# Side-chain edits to a minibinder for a Lysobacter ruishenii acetyltransferase

The target is a GNAT family acetyltransferase from Lysobacter ruishenii, possibly a single domain of the full protein.

Target sequence: MVDACRPPATQRPGAGVDVTLRRATAADADAISGLVRGLLHHIVADPDAPAVVAFVEALGPAATRDRIGLPRFSYVVAVRGSDLLGVAALRDRSHLYHWFVRESAHQQGIGRLLWQWIQAEADGPRITVNATLSAVPVYRRLGFEATAEVQSVDGLQFLPMAFDPDVVG

Starting binder, 84 residues: QSISSWSSYEIATAASILLAFLNSLKISSERKKKLSERLESIIEKNMDEDDFNHFEIDEDYSEELEEAILEELEKFADKLEEAQ

Predicted starting complex, target first:
């Protein structure tokens, strides 16, 4: 991938320009939470319902701040100026926990930058994910391979997958 | 509410988050299985193969709260289906 510094005729001339990848800090928790939680806010009918409180707390700024501070979580953000473009997180430096690029930043290489960071941060032979069945094609395109058959737990199906950074390169 | 103006990516992302919540529940039921299929269908219809979305939720809930969560997830799924 390093050789790609050559073509000035890439599809998006602004891709990666002024984008910074850096570890998240507690100060990023509100922005990260807002990026993910903001969509659910618009479909909530009763914000005080216990189930809605549980959703908001699981994705809220406090929970996000706590995860950023836990040694088992590694969070990175992609920013342009003050604008948060995306977030990625590993659990135990081996399991993909979050990976999200805001829609306005698509087709600008942000997801690929976050993916490169994920690969560099991982500690071990593989990066794992429990893929929802609808997401399996996306992970296969990234070089993930199934590590077991489809699991069926409580009526839910997912495919355990792994990516070996030493093989794909 | 203006979720009728959401892009396909926003609909798919919301459904992915709801599916992460559903996957965190330990209750076992036909309702849960049917809801999972609905959310996967929403994602499949709205997700572009170039989109990057992954969410996990690692929380424990009481059985009573899990039932309330399942009920609320069904309501959210209804709204997403109406928006697509």
């Amino acid at each position: 991938m390093v050789d790609a510094c050559r073509p000035p005729a890439t599809q998006r001339p602004g891709a990666g320009v002024d984008v910074t990848l850096r570890r998240a800090t507690a100060a990023d928790a509100d922005a990260i939470s807002g990026l993910v939680r903001g969509l659910l806010h618009h479909i909530v009918a009763d914000p005080d319902a216990p189930a809605v409180v549980a959703f908001v707390e699981a994705l809220g700024p406090a929970a996000t701040r706590d995860r950023i501070g836990l040694p088992r979580f590694s969070y990175v953000v992609a920013v342009r100026g003050s604008d948060l473009l995306g977030v990625a997180a590993l659990r135990d430096r081996s399991h993909l926990y979050h990976w999200f690029v805001r829609e306005s930043a698509h087709q600008q290489g942000i997801g690929r930058l976050l993916w490169q960071w994920i690969q560099a941060e991982a500690d071990g032979p593989r990066i794992t994910v429990n893929a929802t069945l609808s997401a399996v094609p996306v992970y296969r395109r990234l070089g993930f391979e199934a590590t077991a058959e489809v699991q069926s737990v409580d009526g839910l199906q997912f495919l355990p997958m792994a990516f070996d950074p030493d093989v794909v390169g | 509410q203006s979720i009728s103006s959401w892009s396909s990516y926003e609909i798919a992302t919301a459904a992915s988050i709801l599916l992460a919540f559903l996957n965190s529940l330990k209750i076992s039921s036909e309702r849960k299985k049917k809801l999972s299929e609905r959310l996967e269908s929403i994602i499949e219809k709205n997700m572009d193969e170039d989109d990057f979305n992954h969410f996990e939720i690692d929380e424990d809930y009481s059985e009573e709260l899990e039932e309330a969560i399942l009920e609320e997830l069904e309501k959210f799924a209804d709204k997403l289906e109406e928006a697509q």

The site on the target includes a hydrophobic helical surface (Leu39, Ile43, Phe55, Leu59), a strand running from His95 to Val101, and a flank around Thr132, Ser134 and Leu156. The binder meets it with three helices, a short strand and their loops. All structures and binding effects here are computed, and none is measured. Edits always refer to binder positions, and each design is built on, and compared with, the best design so far.

Design 1. F21K+D50L changes Phe21, which rests on target Phe55, Ala58 and Leu59 from the first helix, and loop residue Asp50, which forms a salt bridge with target Arg141. The pair is predicted to diminish binding greatly and is dropped. The binder no longer settles into a reliable position, so new contacts cannot be read. Placing a charge against a hydrophobic patch is a plausible cause, though removing the salt bridge may also contribute.

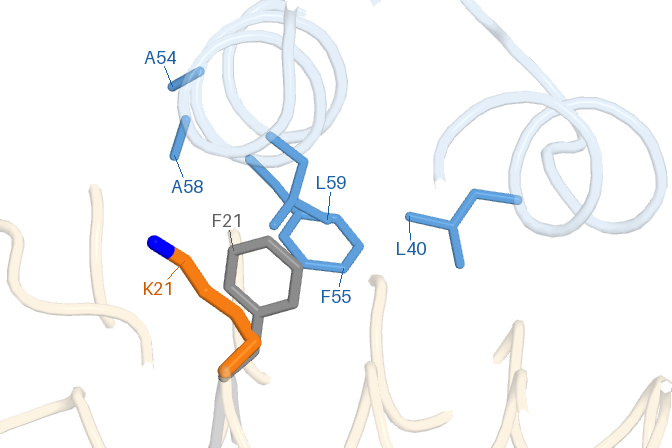
F21K beside target Phe55, Ala58 and Leu59, with the old side chain gray, the new one orange and target residues blue. The close-ups each come from a single predicted structure, whose polar contacts are dashed; only those that persist from model to model count as bonds in the text.

Design 2. In T13L+S36H, first-helix Thr13 lies against target Leu39, and second-helix Ser36 only grazes target Leu156. The edits are predicted to boost binding, and both are carried forward. Leu13 keeps the Leu39 contact, while His36 now packs against Leu156. Larger side chains probably fill space beside these leucines, but their separate contributions are unknown.

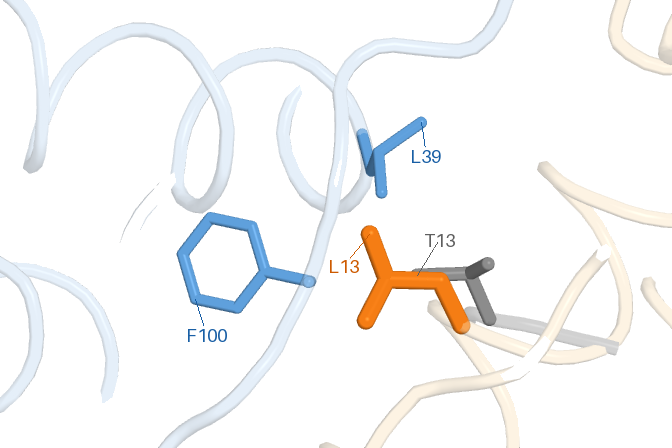
T13L with target Leu39 and Phe100.

Design 3. D50E lengthens a loop aspartate that, in the best design so far, just brushes target Gln107. Predicted binding is essentially unchanged, and Asp50 stays. Glu50 finds no lasting partner, which suggests that extra reach offers little here.

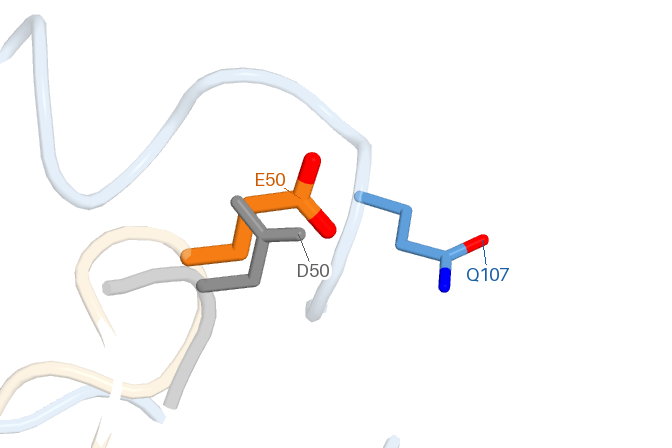
D50E near target Gln107.

Design 4. F55P replaces the binder's own Phe55, a strand residue contacting target Val36, Leu59, His98 and Phe100. Proline is predicted to diminish binding and is not kept. Of those partners, only Phe100 remains. The small ring probably leaves hydrophobic space unfilled, and proline's constrained backbone generally suits strands poorly.

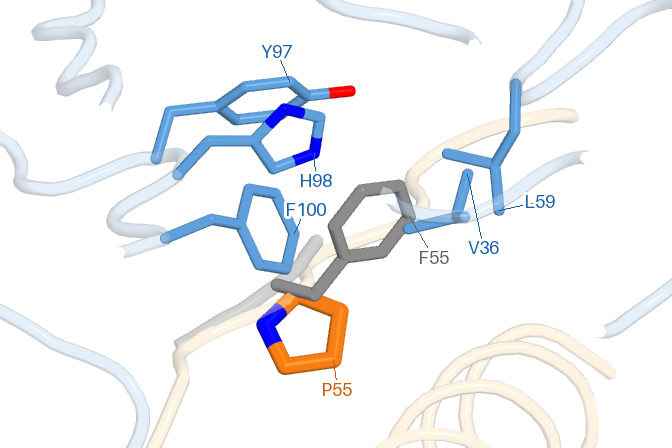
F55P among target Val36, Leu59, His98 and Phe100.

Design 5. F52W+F76Y alters loop residue Phe52, which touches target Trp99, Val138, Tyr139 and Leu142, and third-helix Phe76, which touches target Ile43, Val44 and Phe55. The prediction shows no appreciable change, so neither edit is adopted. Trp52 retains all its partners but Tyr139, and Tyr76 retains the same set. Both spots seem to accept another aromatic ring without an evident gain.

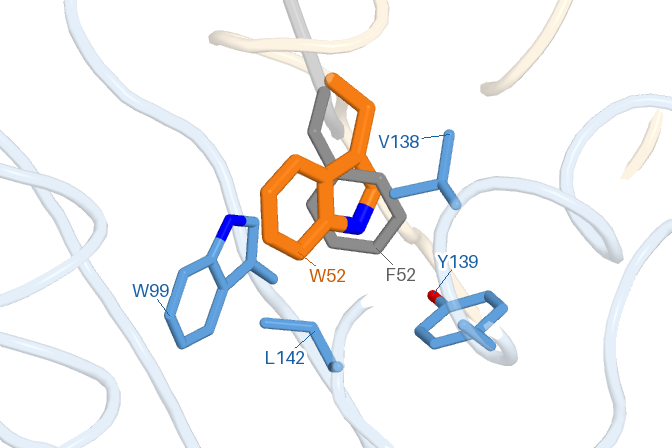
F52W with target Trp99, Val138, Tyr139 and Leu142.

Design 6. Y61F removes the hydroxyl from a loop tyrosine in faint contact with target Ala54 and Ala58. This edit is predicted to boost binding and joins the best design so far. Phe61 sits more firmly on Ala54. Alanine side chains offer no hydrogen bond to a hydroxyl, so a wholly nonpolar ring likely fits better.

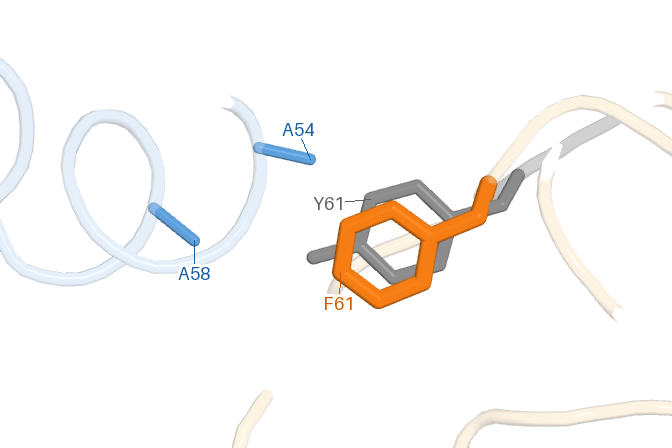
Y61F beside target Ala54 and Ala58.

Design 7. L13M+H36S changes Leu13, now touching target Leu39 and Phe100, and returns His36, which lies on target Leu156, to serine. Together they are predicted to diminish binding and are set aside. Met13 keeps both partners, whereas Ser36 scarcely reaches Leu156. The lost packing at 36 would agree with design 2, although methionine's greater flexibility could also carry a cost.

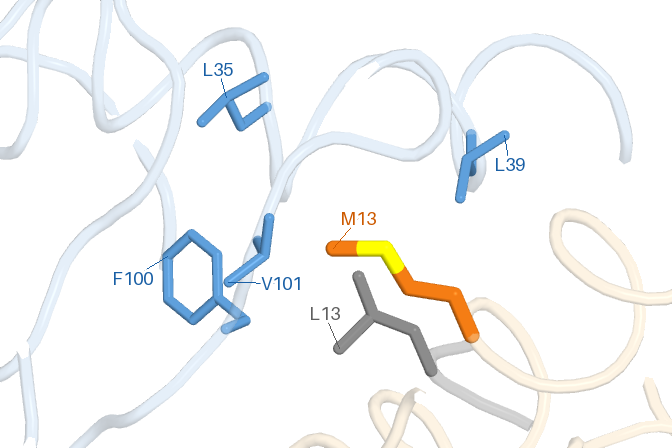
L13M with target Leu39 and Phe100.

Design 8. I3V+L19I edits Ile3, in the opening loop against target His42 and Ile43, and first-helix Leu19, against target Thr132. Computed binding holds about level, and the earlier residues stay. Val3 and Ile19 keep the same partners, suggesting that these positions tolerate modest changes in aliphatic shape.

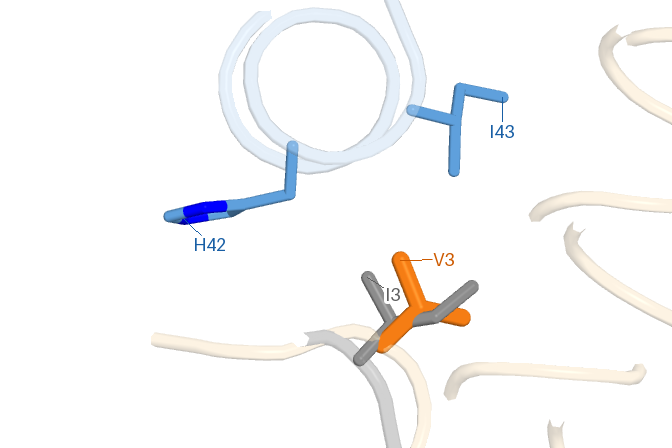
I3V beside target His42 and Ile43.

Design 9. H36R+H54N replaces His36, on target Leu156, and strand residue His54. The latter packs against target Leu96, Tyr97 and Val129, and hydrogen-bonds to Tyr139 and the backbones of Leu96 and Trp99. The combination is predicted to diminish binding sharply and is discarded. Asn54 preserves the hydrogen bonds but loses the packing. Arg36 adds contacts with target Gly155 and Gln157, while nearby binder Glu40 loses part of its hold on target Thr132 and Leu133. The missing histidine ring at 54 may be responsible, but so may a disturbance from the arginine.

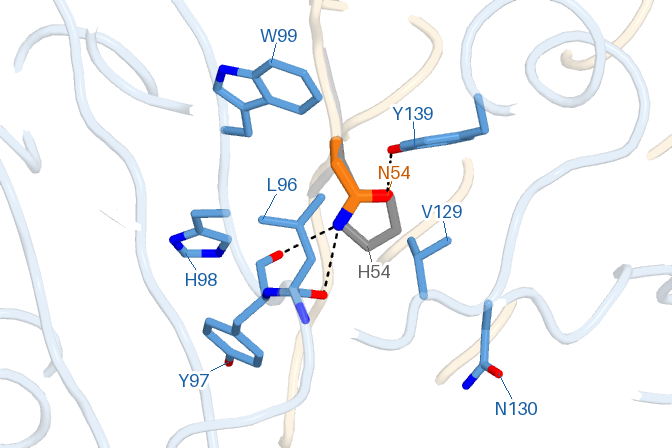
H54N among target Leu96, Tyr97, Trp99, Val129 and Tyr139.

Design 10. E49D+D58E changes two loop acids: Glu49 forms a salt bridge with target Arg141, and Asp58 forms one with target Arg91 while also contacting Tyr97. Little difference in binding is predicted, and neither edit is retained. Asp49 loses its bridge, while Glu58 pairs with both Arg91 and Arg72 of the target. The changes may offset each other, or these bridges may simply contribute little.

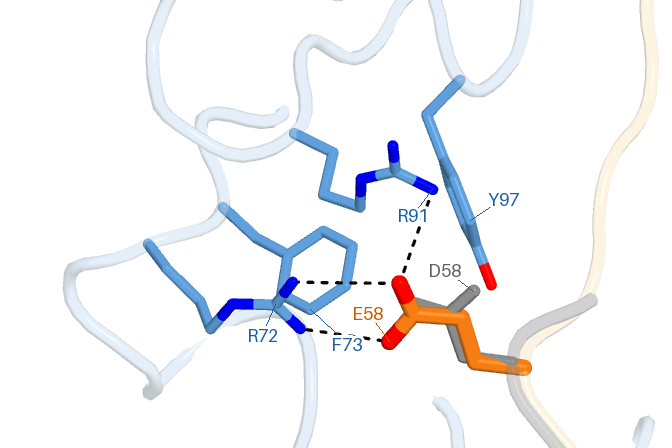
D58E with target Arg72, Arg91 and Tyr97.

Design 11. E56W replaces a strand glutamate whose side chain bonds to target Arg91 and His95 and whose backbone pairs with target Tyr97 and His98. Tryptophan is predicted to diminish binding, so Glu56 remains. The backbone bonds and packing on Tyr97 survive, but the links to Arg91 and His95 disappear. A bulky, largely nonpolar ring is probably a poor match for this polar spot.

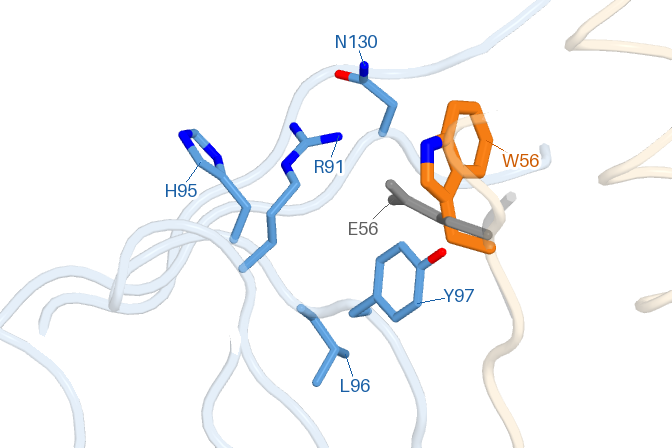
E56W with target Arg91, His95 and Tyr97.

Design 12. In I27S+E72W, loop residue Ile27 hardly meets target Asp154, and third-helix Glu72 lies against target Ala51, Val52 and Phe55. The edits are predicted to diminish binding and go no further. Ser27 remains marginal, Trp72 touches only Ala51, and binder Ile69 loses contact with target Phe55. The large ring may unsettle the helix, though losing Ile27 could instead affect the binder's own packing.

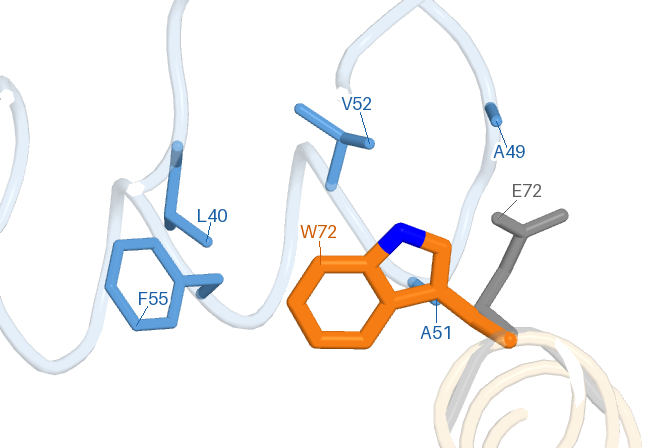
E72W beside target Ala51, Val52 and Phe55.

Design 13. D48Q+E72Y changes the same Glu72 along with loop residue Asp48, which hydrogen-bonds to target Gln107. This pair is predicted to diminish binding and is left behind. Gln48 loses that bond, while Tyr72 trades target Val52 for packing and a hydrogen bond at Ile43. Contacts also slip near the binder's N-terminus. Alongside design 12, this hints that aromatics fit poorly at 72, but neither design tests that alone.

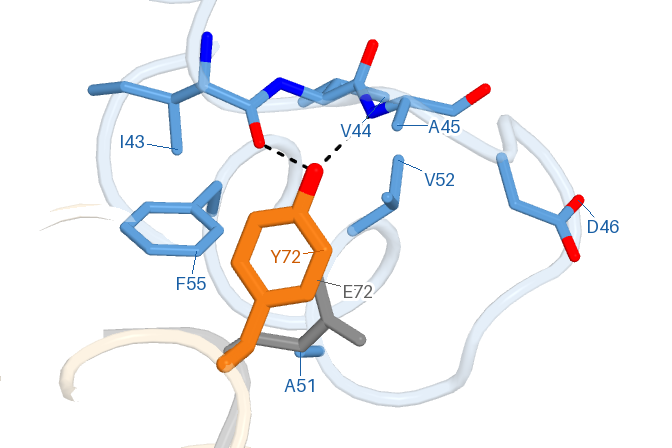
E72Y with target Ile43, Ala51, Val52 and Phe55.

Design 14. F21I+F76M replaces Phe21, on target Phe55, Ala58 and Leu59, and Phe76, on target Ile43, Val44 and Phe55. The two are predicted to boost binding and are carried forward. Ile21 keeps Phe55 and Leu59, and Met76 keeps all its partners. Binder Leu18 now reaches target Ile43, Ile57 reaches target Leu59, and Asp50 bridges to target Arg112. Slimmer hydrophobic side chains may let the binder settle more snugly, although neither edit can be credited alone.

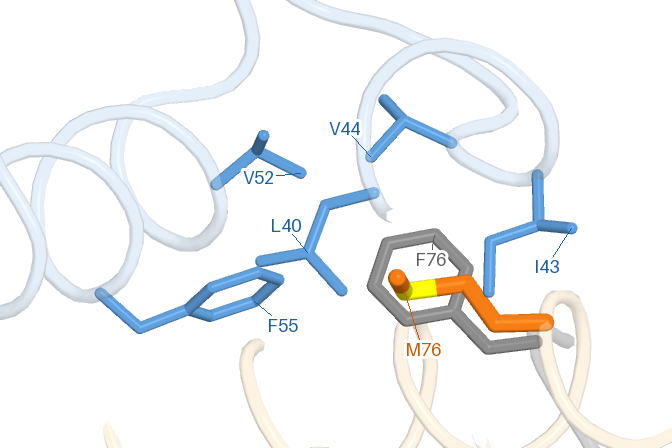
F76M with target Ile43, Val44 and Phe55.

Design 15. E40D+E72D shortens second-helix Glu40, which packs against target Thr132 and Leu133 and hydrogen-bonds to Leu133 and Ser134, and Glu72, now touching just target Val52. Predicted binding stays much the same, and the glutamates are kept. Asp40 bonds to Thr132 and Ser134, while Asp72 still meets Val52. Either acid appears able to serve at these positions.

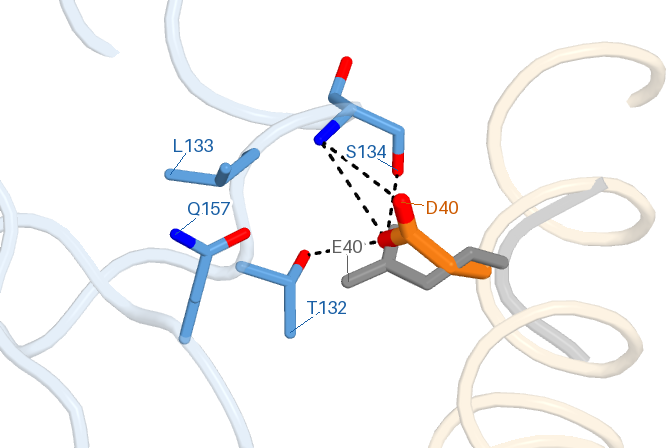
E40D with target Thr132, Leu133 and Ser134.

Design 16. E56D shortens the strand glutamate linked to target Arg91, His95, Tyr97 and His98. No clear shift in binding is predicted, and Glu56 stays. Asp56 preserves the backbone pairing but loses the bonds to Arg91 and His95, as tryptophan did. The decline in design 11 therefore more likely reflects tryptophan's bulk or lost charge than those particular bonds.

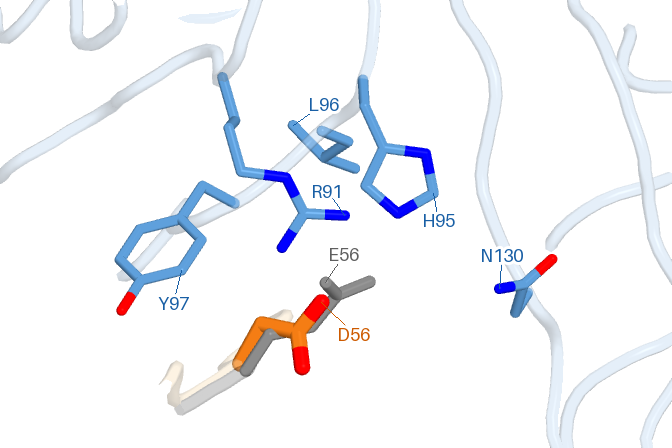
E56D with target Arg91, His95 and Tyr97.

The best design overall is design 14, which carries T13L+F21I+S36H+Y61F+F76M. It is predicted to bind far better than the starting binder, with a confidently modelled interface.

Final sequence: QSISSWSSYEIALAASILLAILNSLKISSERKKKLHERLESIIEKNMDEDDFNHFEIDEDFSEELEEAILEELEKMADKLEEAQ

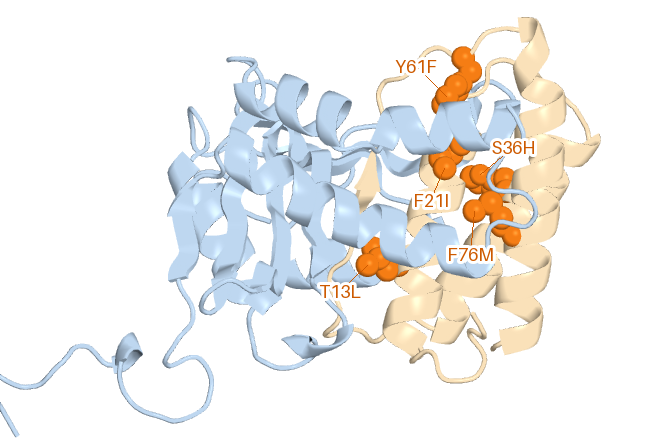
The final complex, with the target pale blue, the binder pale orange and side chains that differ from the start as orange spheres.

The predictions favor well-fitted hydrophobic side chains over the target's helices. Binder Leu13 covers target Leu39 and Phe100, Ile21 and Met76 flank target Phe55, and Phe61 suits target Ala54 better than tyrosine does. Among these, only Phe61 is tested alone. Histidine at binder position 36 is the favored partner for target Leu156, also on evidence from paired edits.

Along the target's strand, the predictions favor retaining the backbone pairing of binder positions 54 and 56, with histidine at 54, phenylalanine at 55 and an aromatic at neighboring 52. Either acid seems acceptable at 40, 49, 50, 56, 58 and 72, and individual salt bridges appear less decisive than packing. The predictions argue against proline at 55 and tryptophan at 56. Less certainly, because these changes come in pairs, they also discourage lysine at 21, leucine at 50, serine or arginine at 36, asparagine at 54 and large aromatics at 72.